A glutamine on one of the target's helices is the most distinctive residue at this site: two asparagines from the starting nanobody hydrogen-bond to it while a leucine packs alongside. The target is a neutral endopeptidase from Bradyrhizobium, possibly just one domain of it.

Target: MSDPVSTIFEKASVKQGTEMTEAILSIDAFIEGNNQRAPLQIIVFAPERTDQSEYACLVRAPSLLGPDKLIYGIDQEQAKSLAIGFVKRLLKDKRLVDGSGKALKF

Starting nanobody: QVQLVETGGGLVQPGGSLKLSCAASGSILSFDLVGWYRQAPGKQRELVATMSSDGDINSEDSVKGRFTISRDNAKNTVYLQMNSLKPEDTAVYYCNAATYLDGYKNYWGQGTQVTVSS

Predicted structure:
């Protein structure tokens, strides 16, 4: 099993855990350009309550963001929707491929 | 100064329909998420439906198939079409818009009353 696991939004959006720290989206893929492929890993963690009575999702995408980013919402569903929208924006103009170079839908 | 103004609420019989409108004072495309929340007396405000800037929709299970969120970007207006209304849908309905691009912000309208009663 040599290919990186590639998880597209819809496949990963059903990852549920019993704890608030589990991932709700996981993308493990490559960005293709200039006949090269750069590894891409994105994780969106389940919303956690902040100390201001809001919710936040941690977004981890080291190659695109560097440091992790918190995306806030007034409730769990808003935080999730905004975080997923943020990831879509990060990937808007990117060509996503799996380990064999096959295009991934995004 | 973002302003959101809801219209279209009123009294309707069970099984009836209403269409709510939320007019924004600026471009609706400047928000990352728009939507509708509702609050019944003595209850917490709850999500009804949201729409992302790219058109992804999230709706509360109890309204799926009955309520439809939509928008008209040229008119800077978000809509909530409510069909097959039930007494349980009685609430004040609030328009919400949220951003993350320039810091997290939420904007709310004053609300419009929807009453479903015979």
């Amino acid at each position: 099993m040599s290919d990186p696991v590639s998880t597209i939004f819809e496949k990963a959006s059903v990852k549920q855990g019993t704890e608030m720290t589990e991932a709700i989206l996981s993308i493990d893929a490559f960005i293709e350009g200039n006949n090269q492929r750069a590894p891409l890993q994105i994780i969106v963690f389940a919303p956690e309550r902040t100390d201001q009575s809001e919710y936040a999702c941690l977004v981890r995408a080291p190659s695109l963001l560097g440091p992790d980013k918190l995306i806030y919402g007034i409730d769990q569903e808003q935080a999730k929707s905004l975080a997923i929208g943020f990831v879509k924006r990060l990937l808007k103009d990117k060509r996503l491929v799996d380990g064999s170079g096959k295009a991934l839908k995004f | 100064q973002v302003q959101l103004v809801e219209t279209g609420g009123g009294l309707v019989q069970p099984g009836g329909s209403l269409k709510l409108s939320c007019a924004a004072s600026g471009s609706i495309l400047s928000f990352d998420l728009v939507g509708w929340y509702r609050q019944a007396p003595g209850k917490q405000r709850e999500l009804v439906a949201t729409m992302s800037s790219d058109g992804d929709i999230n709706s509360e299970d109890s309204v799926k198939g009955r309520f439809t969120i939509s928008r008209d970007n040229a008119k800077n207006t978000v809509y909530l079409q409510m069909n097959s209304l039930k007494p349980e849908d009685t609430a004040v309905y609030y328009c919400n818009a949220a951003t993350y691009l320039d810091g997290y912000k939420n904007y709310w309208g004053q609300g419009t009353q929807v009453t479903v009663s015979s």

Every structure and binding effect here comes from computation, not experiment. Numbering is sequential along each chain. Mutated residues always belong to the binder, and the residues they touch to the target.

## Design 1

Asp54→Thr/Leu101→Tyr replaces a CDR2 residue grazing Lys88 and a CDR3 residue packed against Arg89. In summary, the pair is predicted to be neutral, so the starting design stays. Both contacts persist, suggesting some tolerance at these positions.

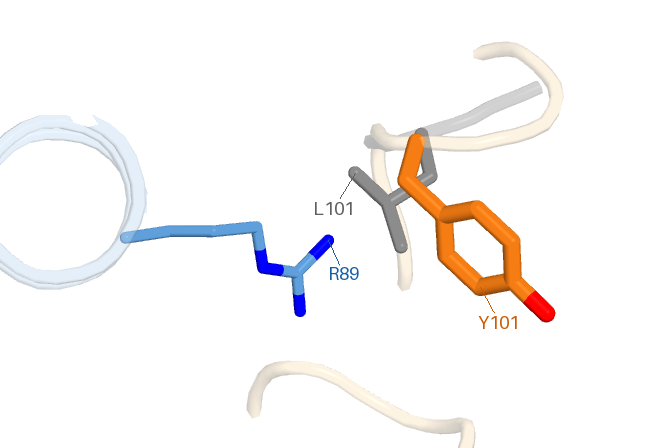
Leu101→Tyr beside target Arg89, with the old side chain gray, the new one orange and the target blue. Dashes in these pictures mark polar contacts in a single prediction; the text counts only contacts that most of the models share.

## Design 2

Asp32→Phe/Asp54→Tyr swaps two aspartates that just brush Leu82 (from CDR1) and Lys88. From what the model says, this likely diminishes binding. No reliable pose emerges. Either ring might crowd the helix, but their effects can't be separated.

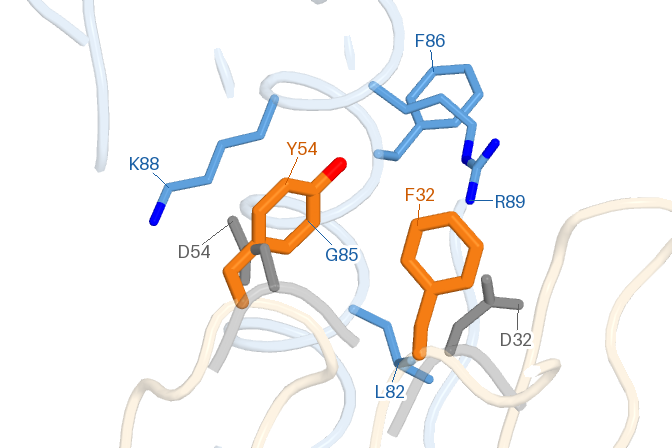
Asp32→Phe/Asp54→Tyr with target Leu82, Gly85, Phe86, Lys88 and Arg89.

## Design 3

In Asp32→Asn/Tyr104→Phe, the aspartate grazes Leu82, while the CDR3 tyrosine lies against target Glu54, Tyr72 and Gly73 and hydrogen-bonds to the Ile74 backbone. Following these mutations, the binder should hold the target more tightly, making this the running best.

Asn32 still only grazes Leu82. Phe104 keeps the ring contacts and trades the hydrogen bond for packing on Ile74. The hydroxyl looks dispensable, though either mutation could supply the gain.

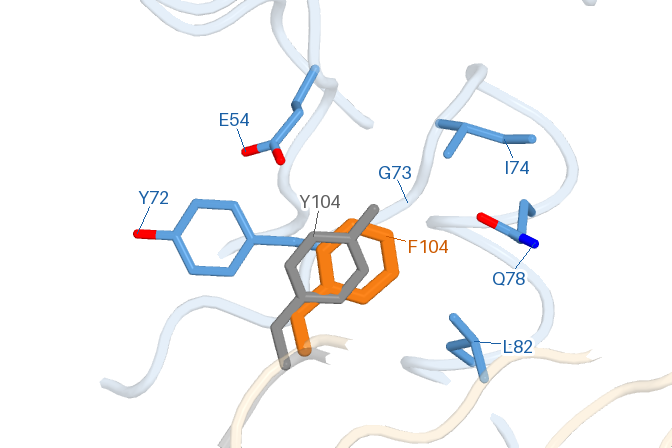
Tyr104→Phe with target Glu54, Tyr72, Gly73, Ile74, Gln78 and Leu82.

## Design 4

Asp54→Arg/Ala98→Gly alters the light Lys88 contact and a CDR3 methyl group resting on Leu82. If we introduce both, we expect much looser binding. The binder can't be placed with confidence. Arginine may repel Lys88 and Arg89, while glycine gives up packing and could loosen the loop.

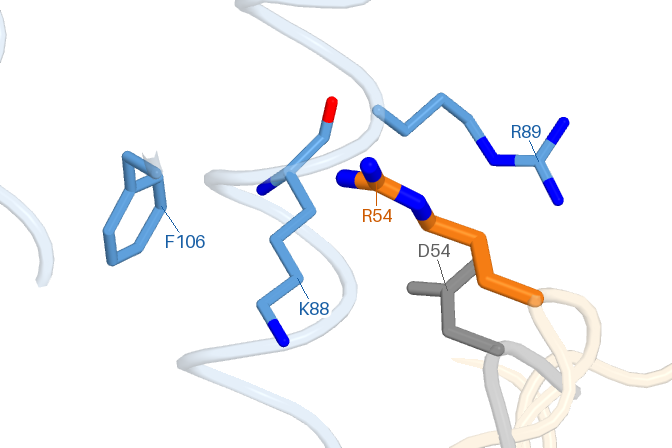
Asp54→Arg with target Lys88, Arg89 and Phe106.

## Design 5

Leu33→Pro/Phe104→Asn replaces a CDR1 leucine lying on Gln78, Ser81 and Leu82, plus the ring covering target Glu54 and Tyr72 through Ile74. When these enter the running best, predicted binding weakens.

Pro33 touches the same three residues, but Asn104 reaches only Tyr72, packing there and hydrogen-bonding to its backbone. The pose shifts: binder Asp54 takes over the Lys88 salt bridge from Asp56, and binder Asn58 loses its hydrogen bond to Glu77. Lost ring coverage is a plausible cause, though proline may contribute.

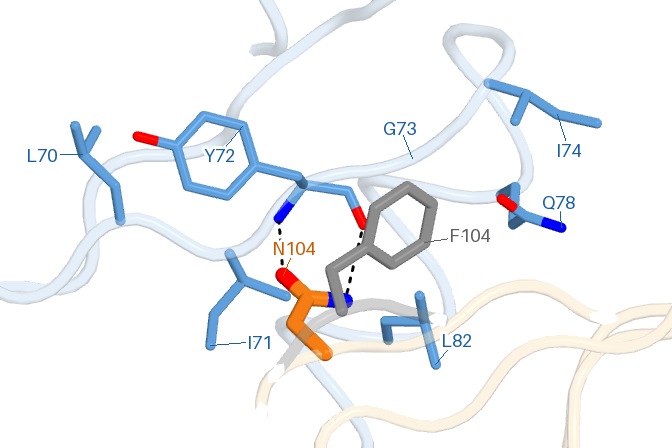
Phe104→Asn with target Leu70 through Ile74, Gln78 and Leu82.

## Design 6

Asp54→Glu/Asn96→Tyr lengthens the acid near Lys88 and replaces a CDR3 amide hydrogen-bonded to Gln78. The predicted result is a major setback. There is no dependable pose. I suspect the tyrosine, which is far bulkier than the amide, but this pair alone can't establish that.

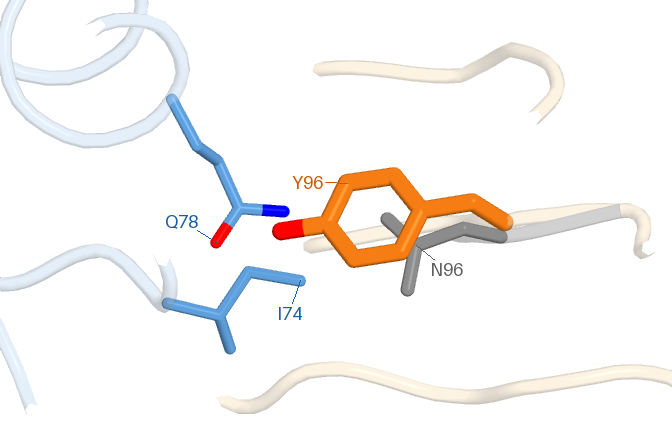
Asn96→Tyr laid onto the earlier pose, with target Ile74 and Gln78.

## Design 7

Asn96→Asp changes that Gln78 partner alone, keeping its shape. According to the model, binding likely falls sharply. The placement becomes uncertain. Aspartate can't donate a side-chain hydrogen bond and is costly to bury, so the position probably needs a small, neutral amide.

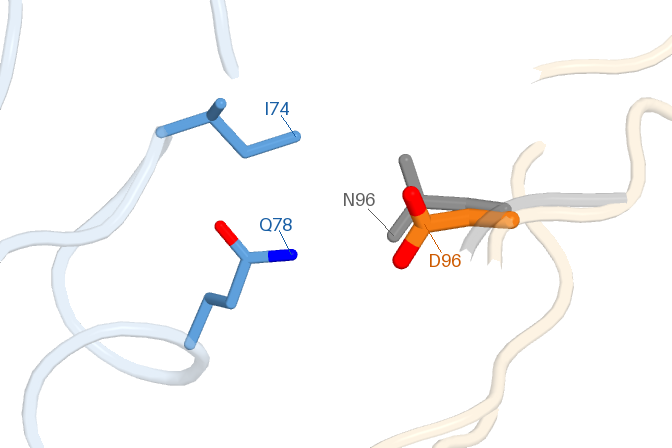
Asn96→Asp laid onto the earlier pose, with target Ile74 and Gln78.

## Design 8

Asp56→Ile removes the CDR2 carboxylate that forms a salt bridge with Lys88. After this mutation, the binder is expected to bind far less tightly. No convincing complex forms, presumably because a hydrocarbon can't pair with the lysine's charge.

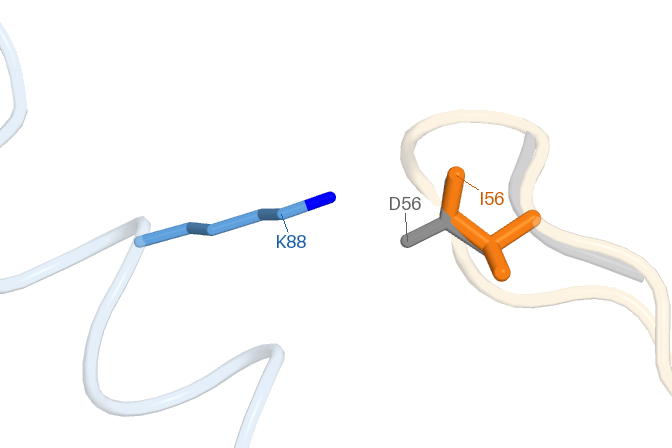
Asp56→Ile laid onto the earlier pose, with target Lys88.

## Design 9

Asn32→Ser/Leu101→Ile changes two residues that now only skim Leu82 and Arg89, respectively. Introduce these and we see much looser binding in the prediction. The pose is unreliable, and such faint contacts don't explain why.

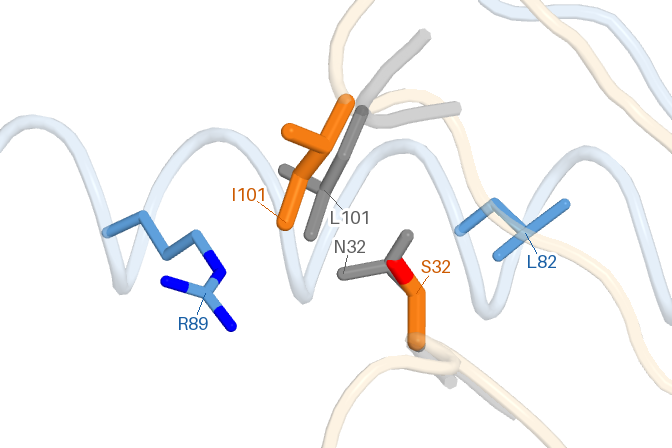
Asn32→Ser/Leu101→Ile with target Leu82 and Arg89.

## Design 10

Phe104→Ile puts a branched side chain in place of the ring on target Glu54, Tyr72, Gly73 and Ile74. With it in the running best, modelled binding is greatly weakened. The binder finds no clear pose. Hydrophobicity alone seems insufficient: a flat ring probably fits best over the glycine's exposed backbone.

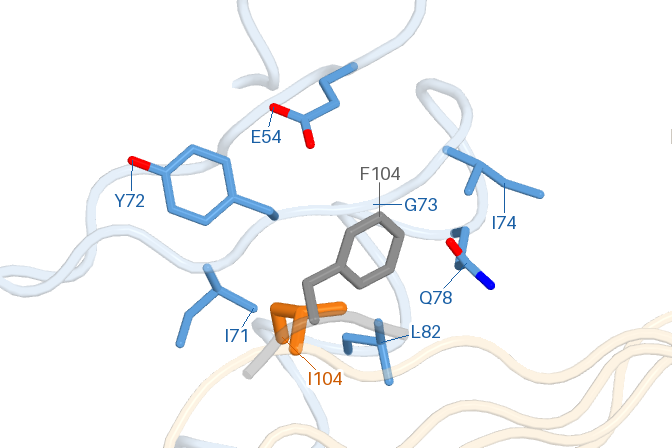
Phe104→Ile with target Glu54, Ile71 through Ile74, Gln78 and Leu82.

## Design 11

Asp56→Gln/Leu101→Ile alters the Lys88 salt bridge and the marginal Arg89 contact. In short, this is a large predicted setback. The docking is again uncertain. Glutamine is polar but uncharged, which fits a need for an acid at 56, although Ile101 clouds the comparison.

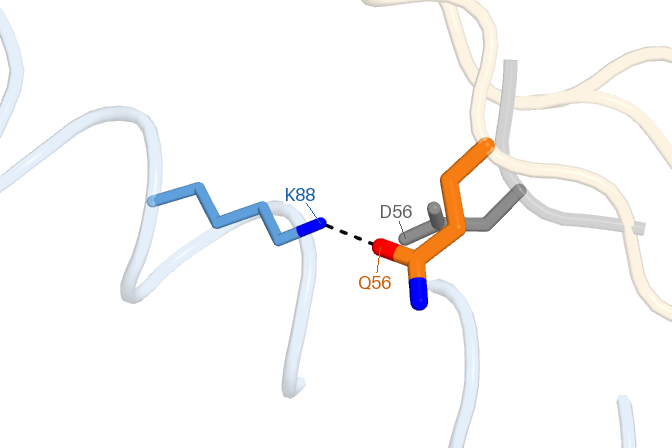
Asp56→Gln with target Lys88.

## Design 12

Asp54→Glu, now alone, adds one methylene to the acid that grazes Lys88. The model says this likely enhances binding, and it becomes the running best.

Binder Glu54 packs on Gly85 and Lys88 and forms a salt bridge with Arg89, which also gains a hydrogen bond from binder Tyr100. The extra reach probably suits this basic patch. It also points to Tyr96 as the problem in design 6.

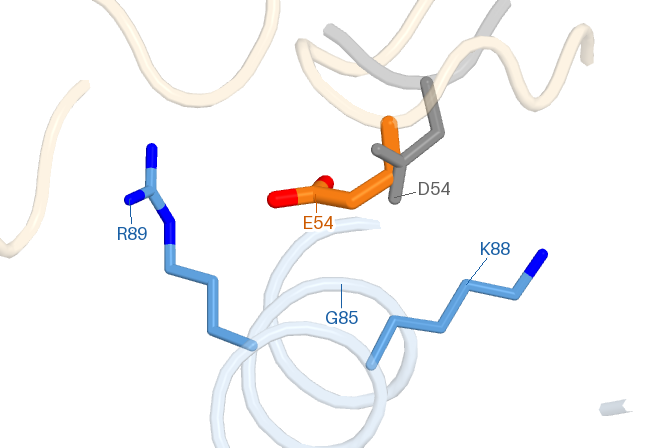
Asp54→Glu with target Gly85, Lys88 and Arg89.

## Design 13

Leu101→Ile/Asp102→Gly changes two CDR3 residues that have no consistent target contact in the running best. With both, the binder is predicted to bind more tightly, so they carry forward.

Neither new residue makes steady contact either. Glycine might ease the loop's turn, but the contacts offer no explanation and neither mutation is tested alone.

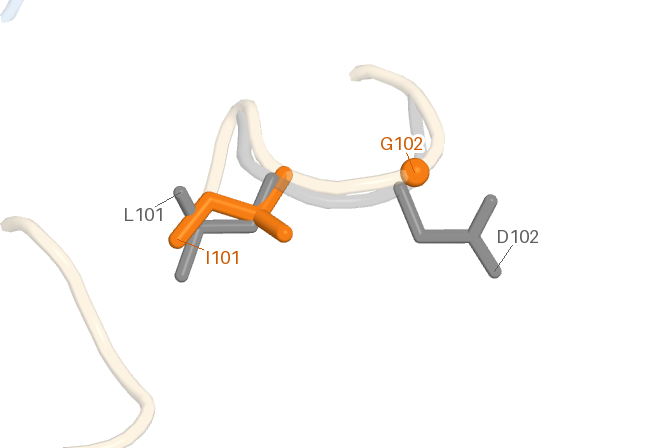
Leu101→Ile/Asp102→Gly, with no target residue close enough to draw.

## Design 14

Tyr100→Phe/Asn106→Gln alters a CDR3 ring packed on Leu82 and Phe86, and an amide that touches Ile74 and hydrogen-bonds to Gln78. If we make both changes, we should see far looser binding. No trustworthy pose results. The longer amide may overshoot Gln78, or the missing hydroxyl may matter.

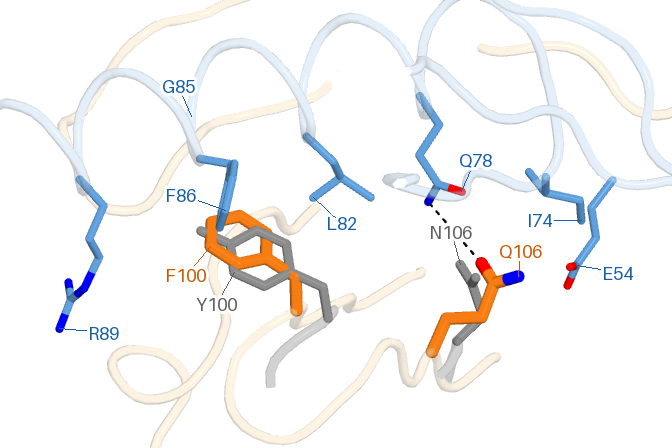
Tyr100→Phe/Asn106→Gln with target Glu54, Ile74, Gln78, Leu82, Gly85, Phe86 and Arg89.

## Design 15

Asn32→Leu/Asn58→Arg replaces a residue brushing Leu82 and Arg89, and a CDR2 amide hydrogen-bonded to Glu77. When these go in, computed binding is much weaker.

Leu32 makes the same faint contacts. Arg58 forms a salt bridge with Glu77, which binder Leu47 now also touches, but sits close to target Lys80. That repulsion may outweigh the new ion pair, though Leu32 could share the blame.

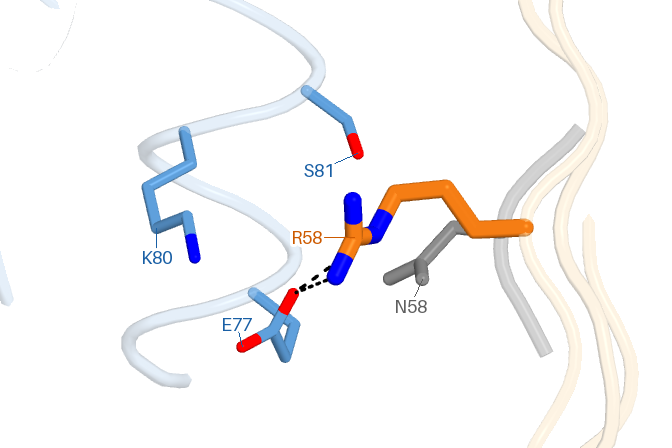
Asn58→Arg with target Glu77, Lys80 and Ser81.

## Design 16

Leu33→Gln/Tyr100→Trp changes two residues that both pack on Leu82, the first also on Gln78 and Ser81, the second on Phe86. The prediction amounts to a severe setback. The model can't settle on a pose. Glutamine adds polarity against Leu82, and tryptophan may be too large.

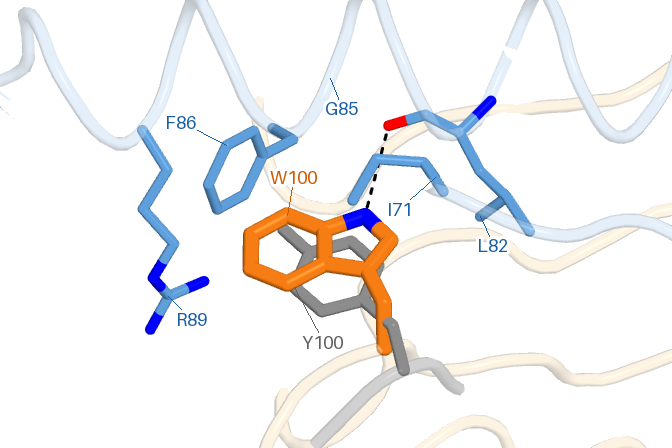
Tyr100→Trp with target Ile71, Leu82, Gly85, Phe86 and Arg89.

## Design 17

Leu33→Arg alone replaces the leucine on Gln78, Ser81 and Leu82. Going by the model, it likely cuts binding drastically. No credible pose remains. A long, charged side chain probably fits poorly where compact leucine and proline could both pack.

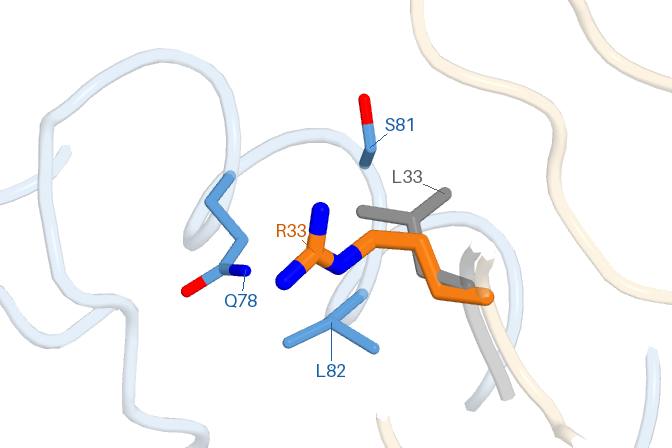
Leu33→Arg laid onto the earlier pose, with target Gln78, Ser81 and Leu82.

## Design 18

Ala98→Lys enlarges the small residue against Leu82. Following it, the binder should bind much less tightly. Its position is poorly defined, plausibly because lysine forces bulk and charge into a space suited to a methyl group.

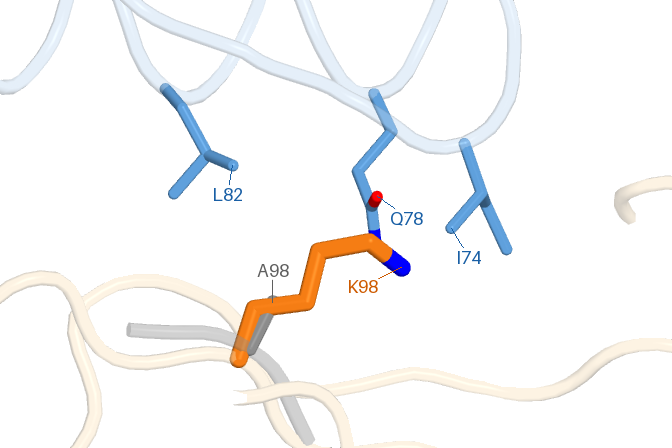
Ala98→Lys laid onto the earlier pose, with target Ile74, Gln78 and Leu82.

## What this target wants

The overall best is design 13, carrying Asp32→Asn/Asp54→Glu/Leu101→Ile/Asp102→Gly/Tyr104→Phe. It has a confidently modelled interface and is predicted to bind far better than the start.

Final sequence: QVQLVETGGGLVQPGGSLKLSCAASGSILSFNLVGWYRQAPGKQRELVATMSSEGDINSEDSVKGRFTISRDNAKNTVYLQMNSLKPEDTAVYYCNAATYIGGFKNYWGQGTQVTVSS

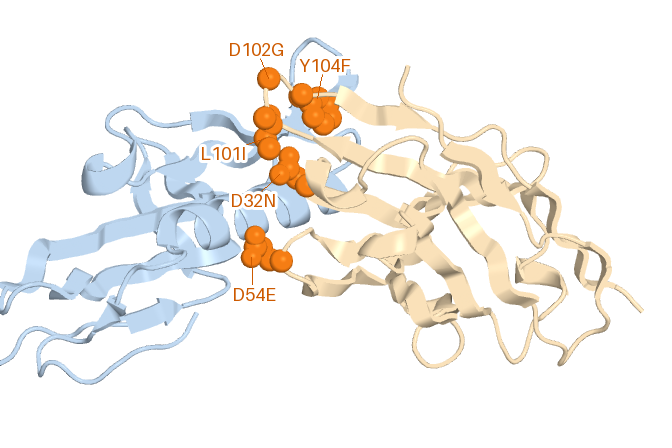
The final complex, with the target pale blue, the binder pale orange and the mutated side chains as orange spheres.

The predictions favor small, neutral amides at binder positions 96 and 106 for target Gln78, and at 58 for Glu77. Around target Leu82, they favor the close packing of binder Leu33, Ala98 and Tyr100. Position 104 prefers an aromatic ring over target Tyr72 to Ile74. Beside it, the unmutated framework residues Tyr37 and Trp108 pack on Ile74, with Tyr37 also hydrogen-bonding to target Asp75.

Target Lys88 calls for acids: binder Asp56 makes the salt bridge and binder Glu54 packs alongside, although its bridge to Arg89 is absent from the final model.

The clearest things to avoid are charge at binder positions 33, 96 and 98, and losing the acid at 56 or the ring at 104. Arginine near the target's lysines also looks unfavorable, though that evidence comes only from paired mutations.